Side-chain replacements in a nanobody modelled against a bacterial helix-turn-helix protein

The surface covered by the binder centres on two helices and the short loop between them, where a run of arginines gives way to a glutamate flanked by nonpolar and small side chains. It belongs to a bacterial HTH cro/C1-type domain-containing protein, of which the sequence shown may be a single domain. The binder is a nanobody (VHH) of 118 residues. All structures and changes in binding described here are computed, and none has been confirmed by measurement.

Target sequence: MSVPQSASPAGPPLGEQLRHWRRVRRISQLELASAAGSTPRYVSFIESGRAQPSRQMIGRLARALDVPLRERNVLLLAGGYAPAYTAEPLDSPSWTA

Starting nanobody: QVQLQESGGGLVQAGGSLRLSCAASGTISSINSMGWYRQAPGKEREFVATILGNGRTLYADSVKGRFTISRDNAKNTVYLQMNSLKPEDTAVYYCAVNLDPDKQEYYWGQGTQVTVSS

Folding the sequences together gives this model.
Amino acid sequence: MSVPQSASPAGPPLGEQLRHWRRVRRISQLELASAAGSTPRYVSFIESGRAQPSRQMIGRLARALDVPLRERNVLLLAGGYAPAYTAEPLDSPSWTA
Amino acid sequence: QVQLQESGGGLVQAGGSLRLSCAASGTISSINSMGWYRQAPGKEREFVATILGNGRTLYADSVKGRFTISRDNAKNTVYLQMNSLKPEDTAVYYCAVNLDPDKQEYYWGQGTQVTVSS
Repeated sequence: MSVPQSASPAGPPLGEQLRHWRRVRRISQLELASAAGSTPRYVSFIESGRAQPSRQMIGRLARALDVPLRERNVLLLAGGYAPAYTAEPLDSPSWTA
Repeated sequence: QVQLQESGGGLVQAGGSLRLSCAASGTISSINSMGWYRQAPGKEREFVATILGNGRTLYADSVKGRFTISRDNAKNTVYLQMNSLKPEDTAVYYCAVNLDPDKQEYYWGQGTQVTVSS
């Protein structure tokens, strides 16, 4: 990792998205790794883009982070995998938040 | 400096219950998470449960449904209610505290022995 790129047309890298979810959930790398059956070192490597996790590992990380089901497809795509959820949300948010 | 004091370990028959407690003291402005890890003889330390400041909980699959973690933020104390104990739950249980999830900085207790007899 040398210089962050701020304007990616494909969206943020998987590692940056996972770190974002981890920070939102206020979970340490140790806690995330522990819940996902991994190690803090491997989680750190994934977050920095130095490791490519399997589809199953992405699923475990997303579950540990309580990532909403719709958002898990974004993580899978960022990891280079086909999405698991193909149906459009029927209950799309119409509320102003 | 954070000090952790664990209590509640002991010997119990399979199927029984124990409640662990861990109180954090010292120079503490805030605590991000409090949790429990365990280590059986000859095995690596493994995650049991953690509870965040917002009340969200995480559990290892092996204890989900049997163990319940809770915290009392006013007392900086975490509890682990362990029900339906099995011999494979036998281990030293360690309290762990993380003050900041981005610093990967952890404070650990000295451990309390839990022994589940068959």

Numbering runs sequentially along each chain and follows no antibody scheme. In the starting model, the nanobody's CDR1 and CDR2 loops reach the target around Arg26 and Glu31, its CDR3 runs from the target's Arg22 to Leu30, and its framework rests against the target's Leu30 and Ser34. Each trial alters the parent, meaning the best design so far, and is compared with it.

The first trial combines N32Y in CDR1 with L52G in CDR2, and predicted affinity decreases sharply. In the parent, the binder's Asn32 hydrogen-bonds to the backbone and side chain of the target's Arg26, while Leu52 only grazes the target nearby. The variant cannot be placed reliably on the target. Lost hydrogen bonds or a more flexible CDR2 could be responsible, but the replacements cannot be judged separately, and neither is kept.

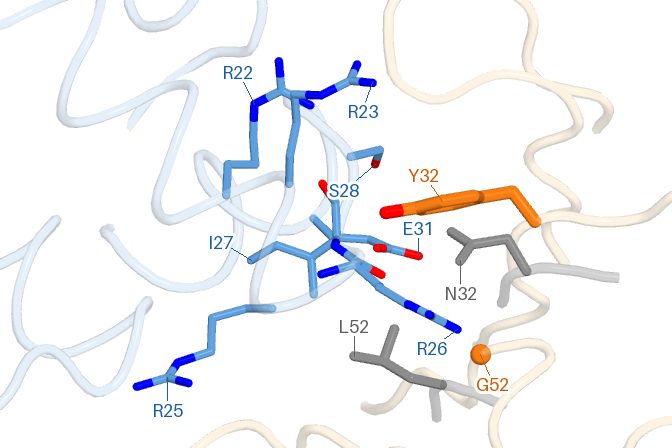
N32Y and L52G near the target's Arg26, Ile27 and Glu31, with old side chains in gray, new ones in orange and target residues in blue. The close-ups each come from a single predicted structure, whose polar contacts are dashed; the discussion ignores those that don't recur across predictions.

After Y106W in CDR3, the binder is predicted to bind more tightly. Tyr106 lies against the target's Ser28 and Leu30 and hydrogen-bonds to the Leu30 backbone. Tryptophan gives up that bond and rests on Leu30 and Glu31, while the binder's Asp102 gains a salt bridge to the target's Arg22. The larger ring plausibly covers this helix well enough to outweigh the lost bond. The variant becomes the parent.

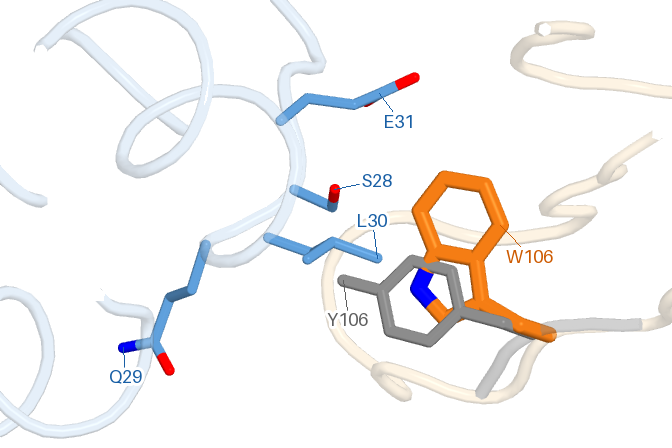
Y106W beside the target's Ser28, Gln29, Leu30 and Glu31.

For T50I in CDR2, the prediction is a steep decline from the parent. Thr50 both touches the target's Glu31 and hydrogen-bonds to it, whereas the variant has no dependable modelled complex. Isoleucine keeps the branched shape but is larger and has no hydroxyl, so it probably leaves the carboxylate short of a partner. Thr50 stays.

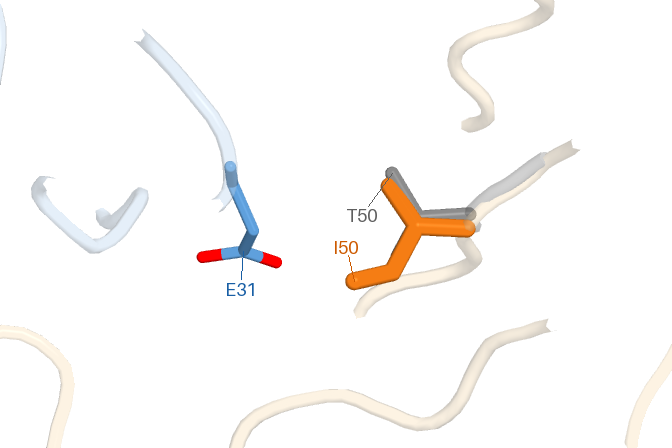
T50I next to the target's Glu31.

Variant L52R, in CDR2, behaves in the calculations as an improved binder. Leu52 rests on the target's Ile27. Arginine preserves that contact, extends along Arg26 and forms a salt bridge with Glu31, so both its hydrocarbon stem and its charged tip appear useful. Elsewhere, the binder's Tyr37 gains a hydrogen bond to the target's Ser34, and its Arg56 shifts from the target's Ala64 and Asp66 toward Arg25. Arg52 is carried forward.

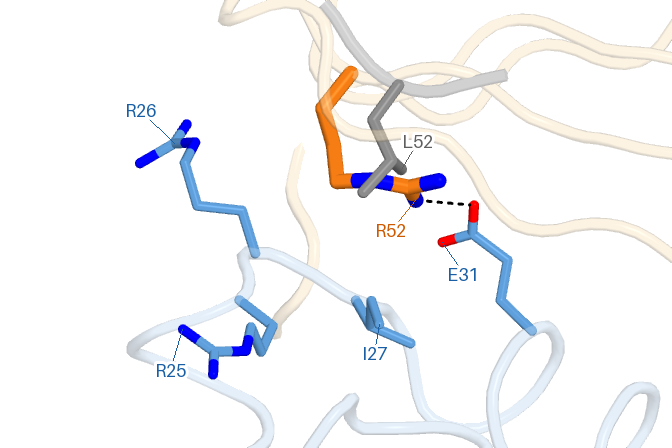
L52R among the target's Arg25, Arg26, Ile27 and Glu31.

The CDR3 replacement D102S is predicted to be strongly affinity-lowering. The parent's Asp102 forms salt bridges with the target's Arg22 and Arg23, and with serine no credible arrangement of the two proteins emerges. A short, neutral side chain presumably cannot offset this concentration of positive charge, and the aspartate is retained.

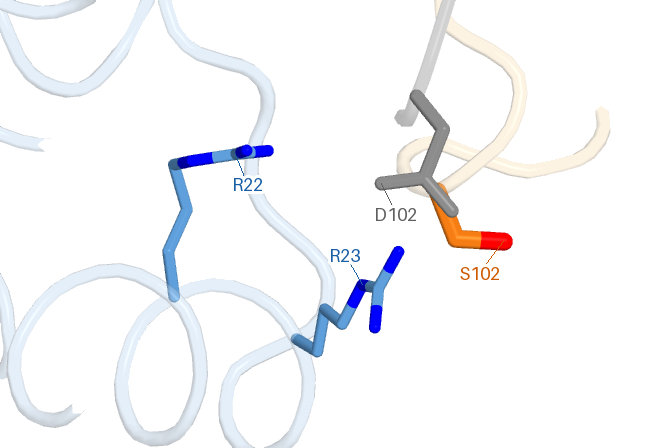
D102S facing the target's Arg22 and Arg23.

Following L58S in CDR2, computed affinity falls far below that of the parent. Leu58 lies against the target's Glu31 and Ala35, but the variant's position on the target is uncertain. Serine is small and polar, and probably removes nonpolar cover from this part of the helix. The parent is unchanged.

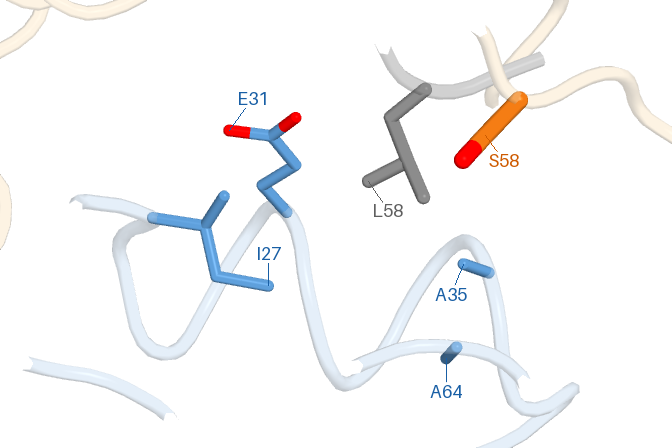
L58S with the target's Ile27, Glu31, Ala35 and Ala64.

After P101G in CDR3, the binder is expected to bind much more loosely. Pro101 sets its ring against the target's Arg26 and hydrogen-bonds through its backbone to Arg22. The variant yields no trustworthy complex. Glycine could in principle make the same backbone bond, which points to lost side-chain contact or added loop flexibility as the cause. It is not adopted.

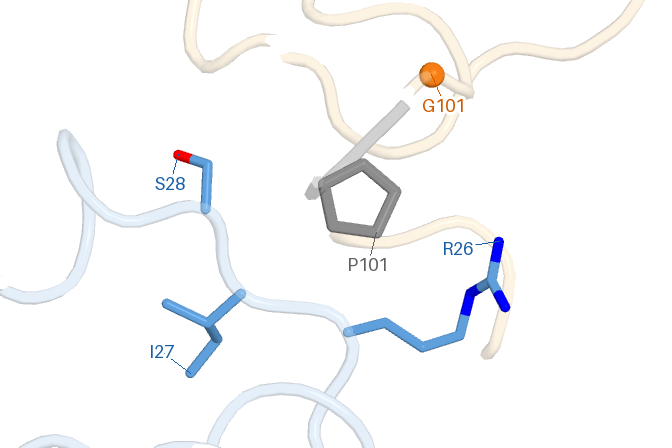
P101G, laid onto the earlier design's pose, near the target's Arg26, Ile27 and Ser28.

The forecast for R52F in CDR2 is a large decline from the parent. Phenylalanine touches the target's Ile27 and Glu31 but loses arginine's salt bridge to Glu31 and its contact with Arg26. The hydrogen bonds from the binder's Thr50 to Glu31 and from its Tyr37 to Ser34 also disappear. Nonpolar bulk seems a poor substitute for a charge here, and it may disturb the neighbouring polar contacts. Arg52 remains.

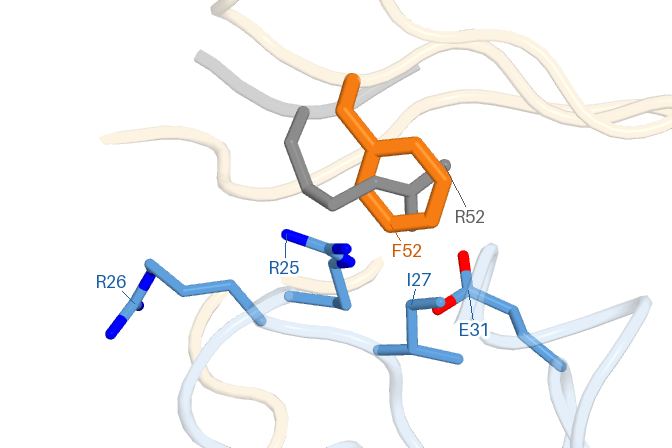
R52F beside the target's Arg25, Arg26, Ile27 and Glu31.

The variant with S33R in CDR1 and T50S in CDR2 is modelled as a severely compromised binder. Both original residues hydrogen-bond to the target's Glu31, and the new contacts cannot be established. Although arginine complements glutamate in charge, it may be too long for a place occupied by serine, while Ser50 keeps a hydroxyl but loses a methyl group. Either could account for the result, and both are discarded.

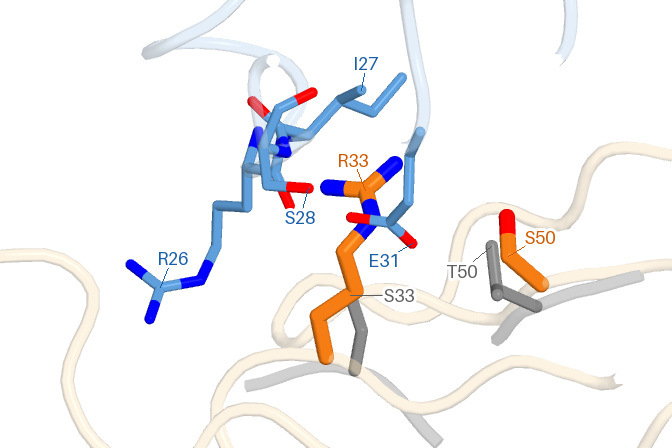
S33R and T50S, laid onto the earlier design's pose, near the target's Arg26, Ile27, Ser28 and Glu31.

The pairing of N54G in CDR2 with P101Y in CDR3 is predicted to be affinity-enhancing. Asn54 only brushes the target's Arg26, and glycine makes no lasting contact. Tyr101 gives up proline's backbone bond but spreads across the target's Arg22, Arg23, Arg26 and Ile27, a suitable setting because aromatic rings lie well against arginines. The binder's Asn32 loses its bond to the Arg26 side chain, and its Asp102 loses the bridge to Arg23. The broader contact suggests a role for tyrosine, although neither replacement is tested alone. Both enter the parent.

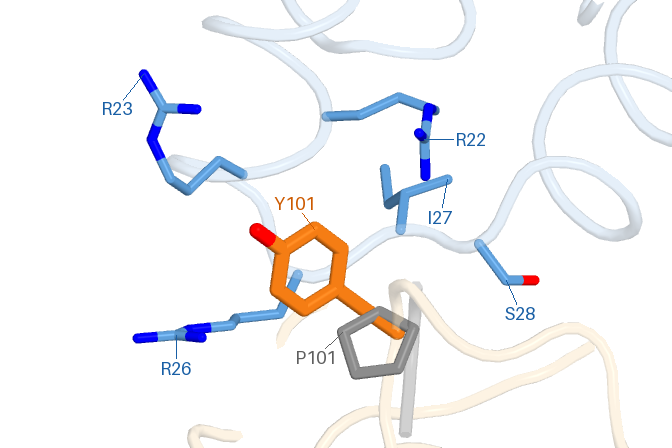
P101Y among the target's Arg22, Arg23, Arg26, Ile27 and Ser28.

Predicted affinity following Y101R in CDR3 decreases greatly relative to this parent. The ring that lies across the target's Arg22, Arg23, Arg26 and Ile27 is gone, and the variant finds no well-defined position. Placing a positive charge among arginines is probably repulsive, so Tyr101 is kept.

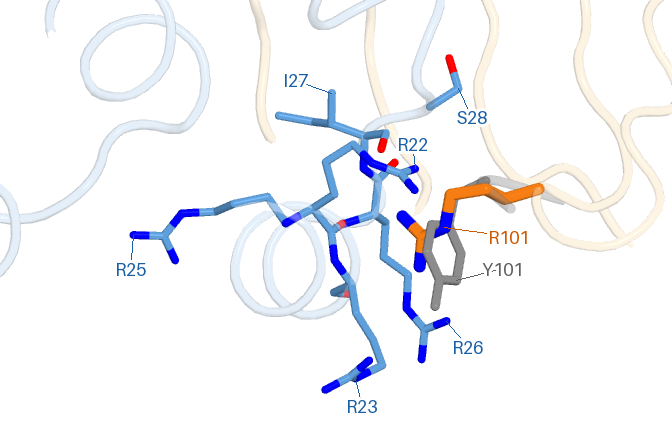
Y101R, laid onto the earlier design's pose, near the target's Arg22, Arg23, Arg25, Arg26 and Ile27.

After T50H in CDR2, the binder is predicted to bind far more weakly. Threonine's hydrogen bond and close fit to the target's Glu31 give way to a complex too uncertain to interpret. Histidine can donate a hydrogen bond, so this result and that for isoleucine together suggest that the site needs small size as well as polarity. Threonine is retained.

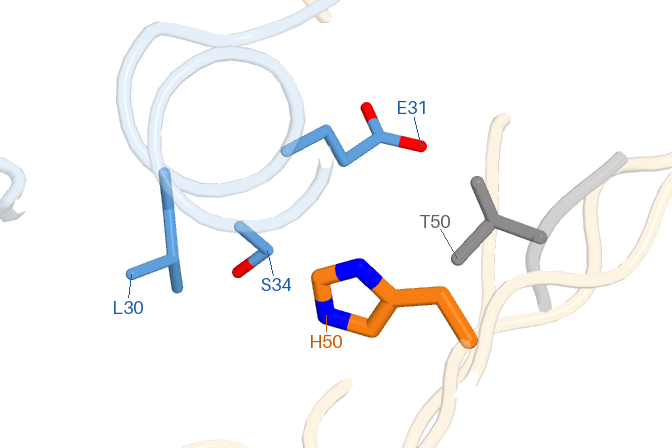
T50H beside the target's Leu30, Glu31 and Ser34.

For N32D in CDR1 together with Q104H in CDR3, the calculation indicates a decline from the parent. Asp32 touches the target's Arg26 and forms a salt bridge with it, but loses asparagine's hydrogen bond to the Arg26 backbone. Position 104 remains only marginally in contact with the target's Gln29. The backbone bond may be worth more than an exposed charge pair, though an effect of the histidine cannot be excluded. Neither replacement is carried forward.

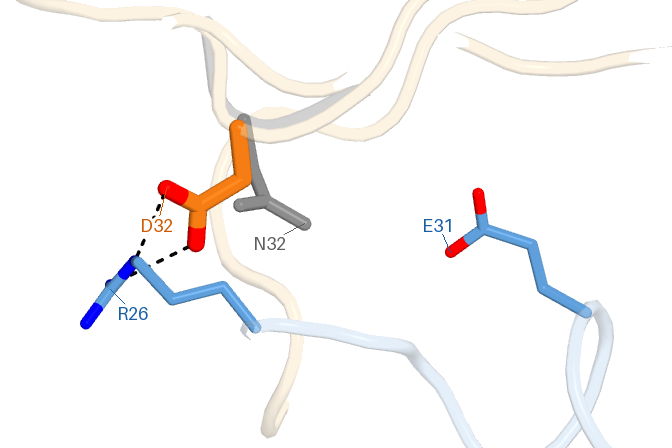
N32D with the target's Arg26 and Glu31.

Variant R56W, in CDR2, is expected to be a weaker binder. In the current parent, Arg56 lies against the target's Arg25, despite their like charges, and forms a salt bridge with Asp66. Tryptophan keeps the contact with Arg25 and removes the repulsion, but cannot make the bridge. The attraction to Asp66 appears to matter more, and arginine stays.

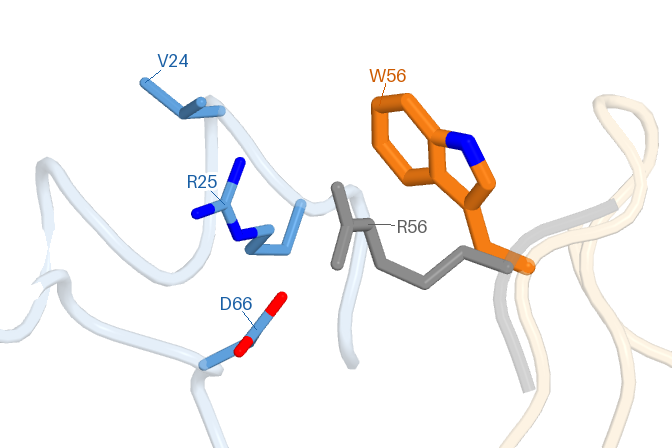
R56W near the target's Val24, Arg25 and Asp66.

The CDR2 replacement L58V is computed to be strongly affinity-lowering. Leu58 now reaches the target's Ile27, Glu31 and Ala64, whereas the shorter valine touches only Ala35. The binder's Phe47 also loses contact with Ala35, and its Arg52 with Arg26. Since valine is nonpolar too, leucine's length and shape seem to matter in addition to its hydrophobicity. The parent stands.

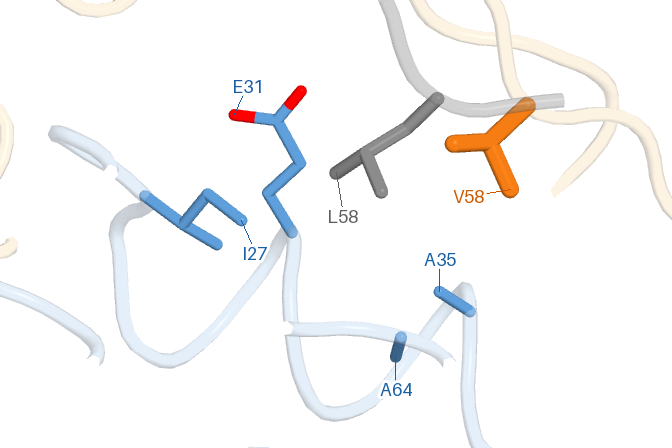
L58V among the target's Ile27, Glu31, Ala35 and Ala64.

With L58T in CDR2 and Y101F in CDR3, modelled affinity again decreases sharply. Threonine loses leucine's contacts and scarcely reaches the target's Ala35. Phenylalanine stays on the target's Arg23 and Arg26 but leaves Arg22 and Ile27, and a restored bridge from the binder's Asp102 to Arg23 does not compensate. Shortening position 58 is costly by itself in earlier trials, so the value of the tyrosine hydroxyl remains unresolved. Both replacements are dropped.

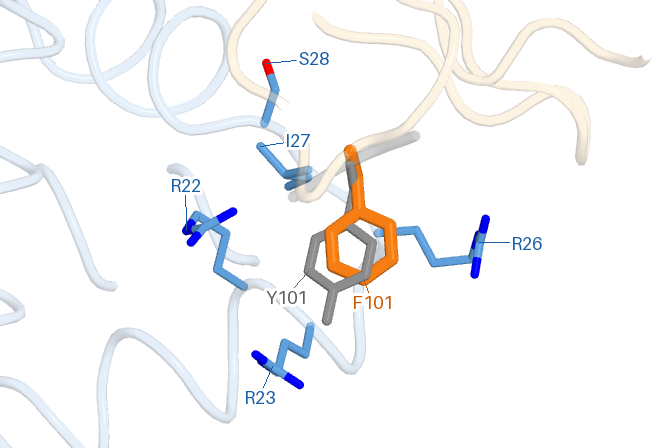
Y101F beside the target's Arg22, Arg23, Arg26, Ile27 and Ser28.

After R56I in CDR2, the binder is expected to bind more loosely. Isoleucine keeps neither the contact with the target's Arg25 nor the salt bridge to Asp66, and has no consistent partner on the target. As with tryptophan, relief from like-charge repulsion apparently fails to repay the lost bridge. Arg56 is kept.

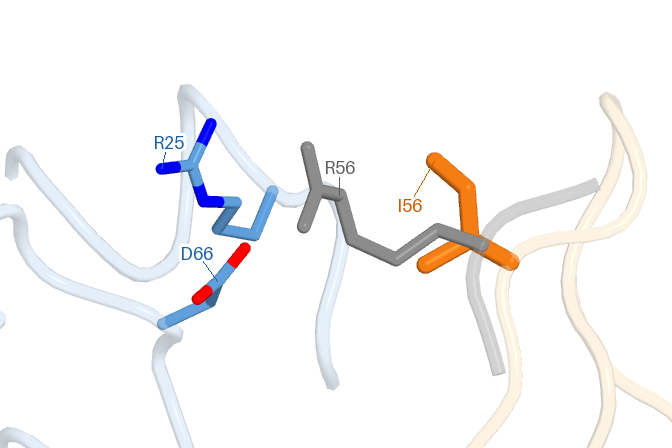
R56I with the target's Arg25 and Asp66.

The prediction for S33H in CDR1 with L58G in CDR2 is a major decline from the parent. Ser33 hydrogen-bonds to the target's Glu31 and Leu58 covers Ile27, Glu31 and Ala64, but the variant cannot be positioned with any assurance. Histidine may crowd the glutamate, although removing the leucine side chain could suffice to explain the result. Neither change is adopted.

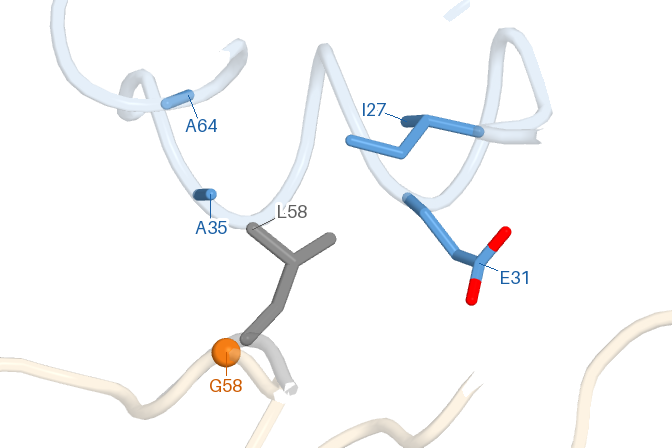
L58G, laid onto the earlier design's pose, near the target's Ile27, Glu31, Ala35 and Ala64.

The variant combining S33Q in CDR1 with L58S in CDR2 behaves computationally as a much poorer binder. The same hydrogen bond to the target's Glu31 and the same nonpolar contacts are at stake, and no reliable complex is obtained. L58S alone produces a large predicted loss in an earlier parent, so little can be concluded about glutamine at position 33. The parent is retained.

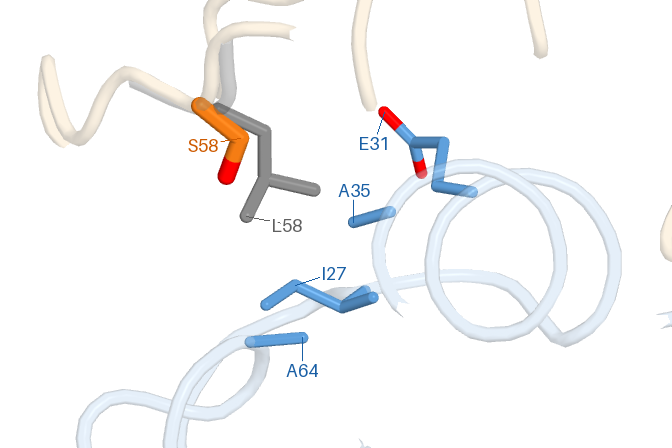
L58S, laid onto the earlier design's pose, with the target's Ile27, Glu31, Ala35 and Ala64.

The best design overall carries L52R, N54G, P101Y and Y106W. It is predicted to bind far better than the starting nanobody, and its interface is modelled with confidence.

Final nanobody: QVQLQESGGGLVQAGGSLRLSCAASGTISSINSMGWYRQAPGKEREFVATIRGGGRTLYADSVKGRFTISRDNAKNTVYLQMNSLKPEDTAVYYCAVNLDYDKQEWYWGQGTQVTVSS

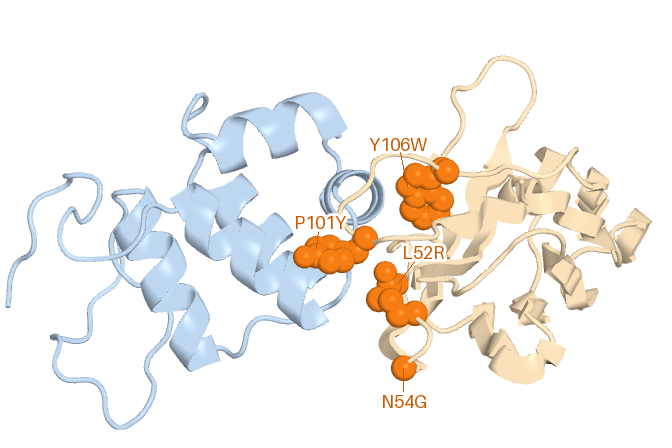
The final complex, with the target in pale blue, the binder in pale orange and side chains that differ from the start as orange spheres.

The predictions favor a binder that surrounds the target's Glu31 with well-fitted polar partners: Ser33 and Thr50 for hydrogen bonds, and Arg52 for a salt bridge. The target's arginine-rich stretch is best met by an aromatic ring at binder position 101, an acid at 102, and Asn32 bonded to the Arg26 backbone. Nonpolar cover comes from Leu58 over the target's Ile27 and Ala64, and from Trp106 over its Leu30. At the edge, the binder's Arg56 pairs with the target's Asp66. The framework, which is never varied, adds Tyr37, Phe47 and Trp108 along the helix bearing Leu30 and Ser34, and a salt bridge from its Asp61 to the target's Arg63.

The same predictions argue against larger side chains at binder position 50, shorter ones at 58, glycine or a positive charge at 101, and removal of the charge at 52, 56 or 102. Preferences at positions 32, 33, 54 and 104 are less certain, because these change only in combination with others. Overall, the models favor charges that reach a specific partner, together with ring and aliphatic side chains long enough to lie against the target.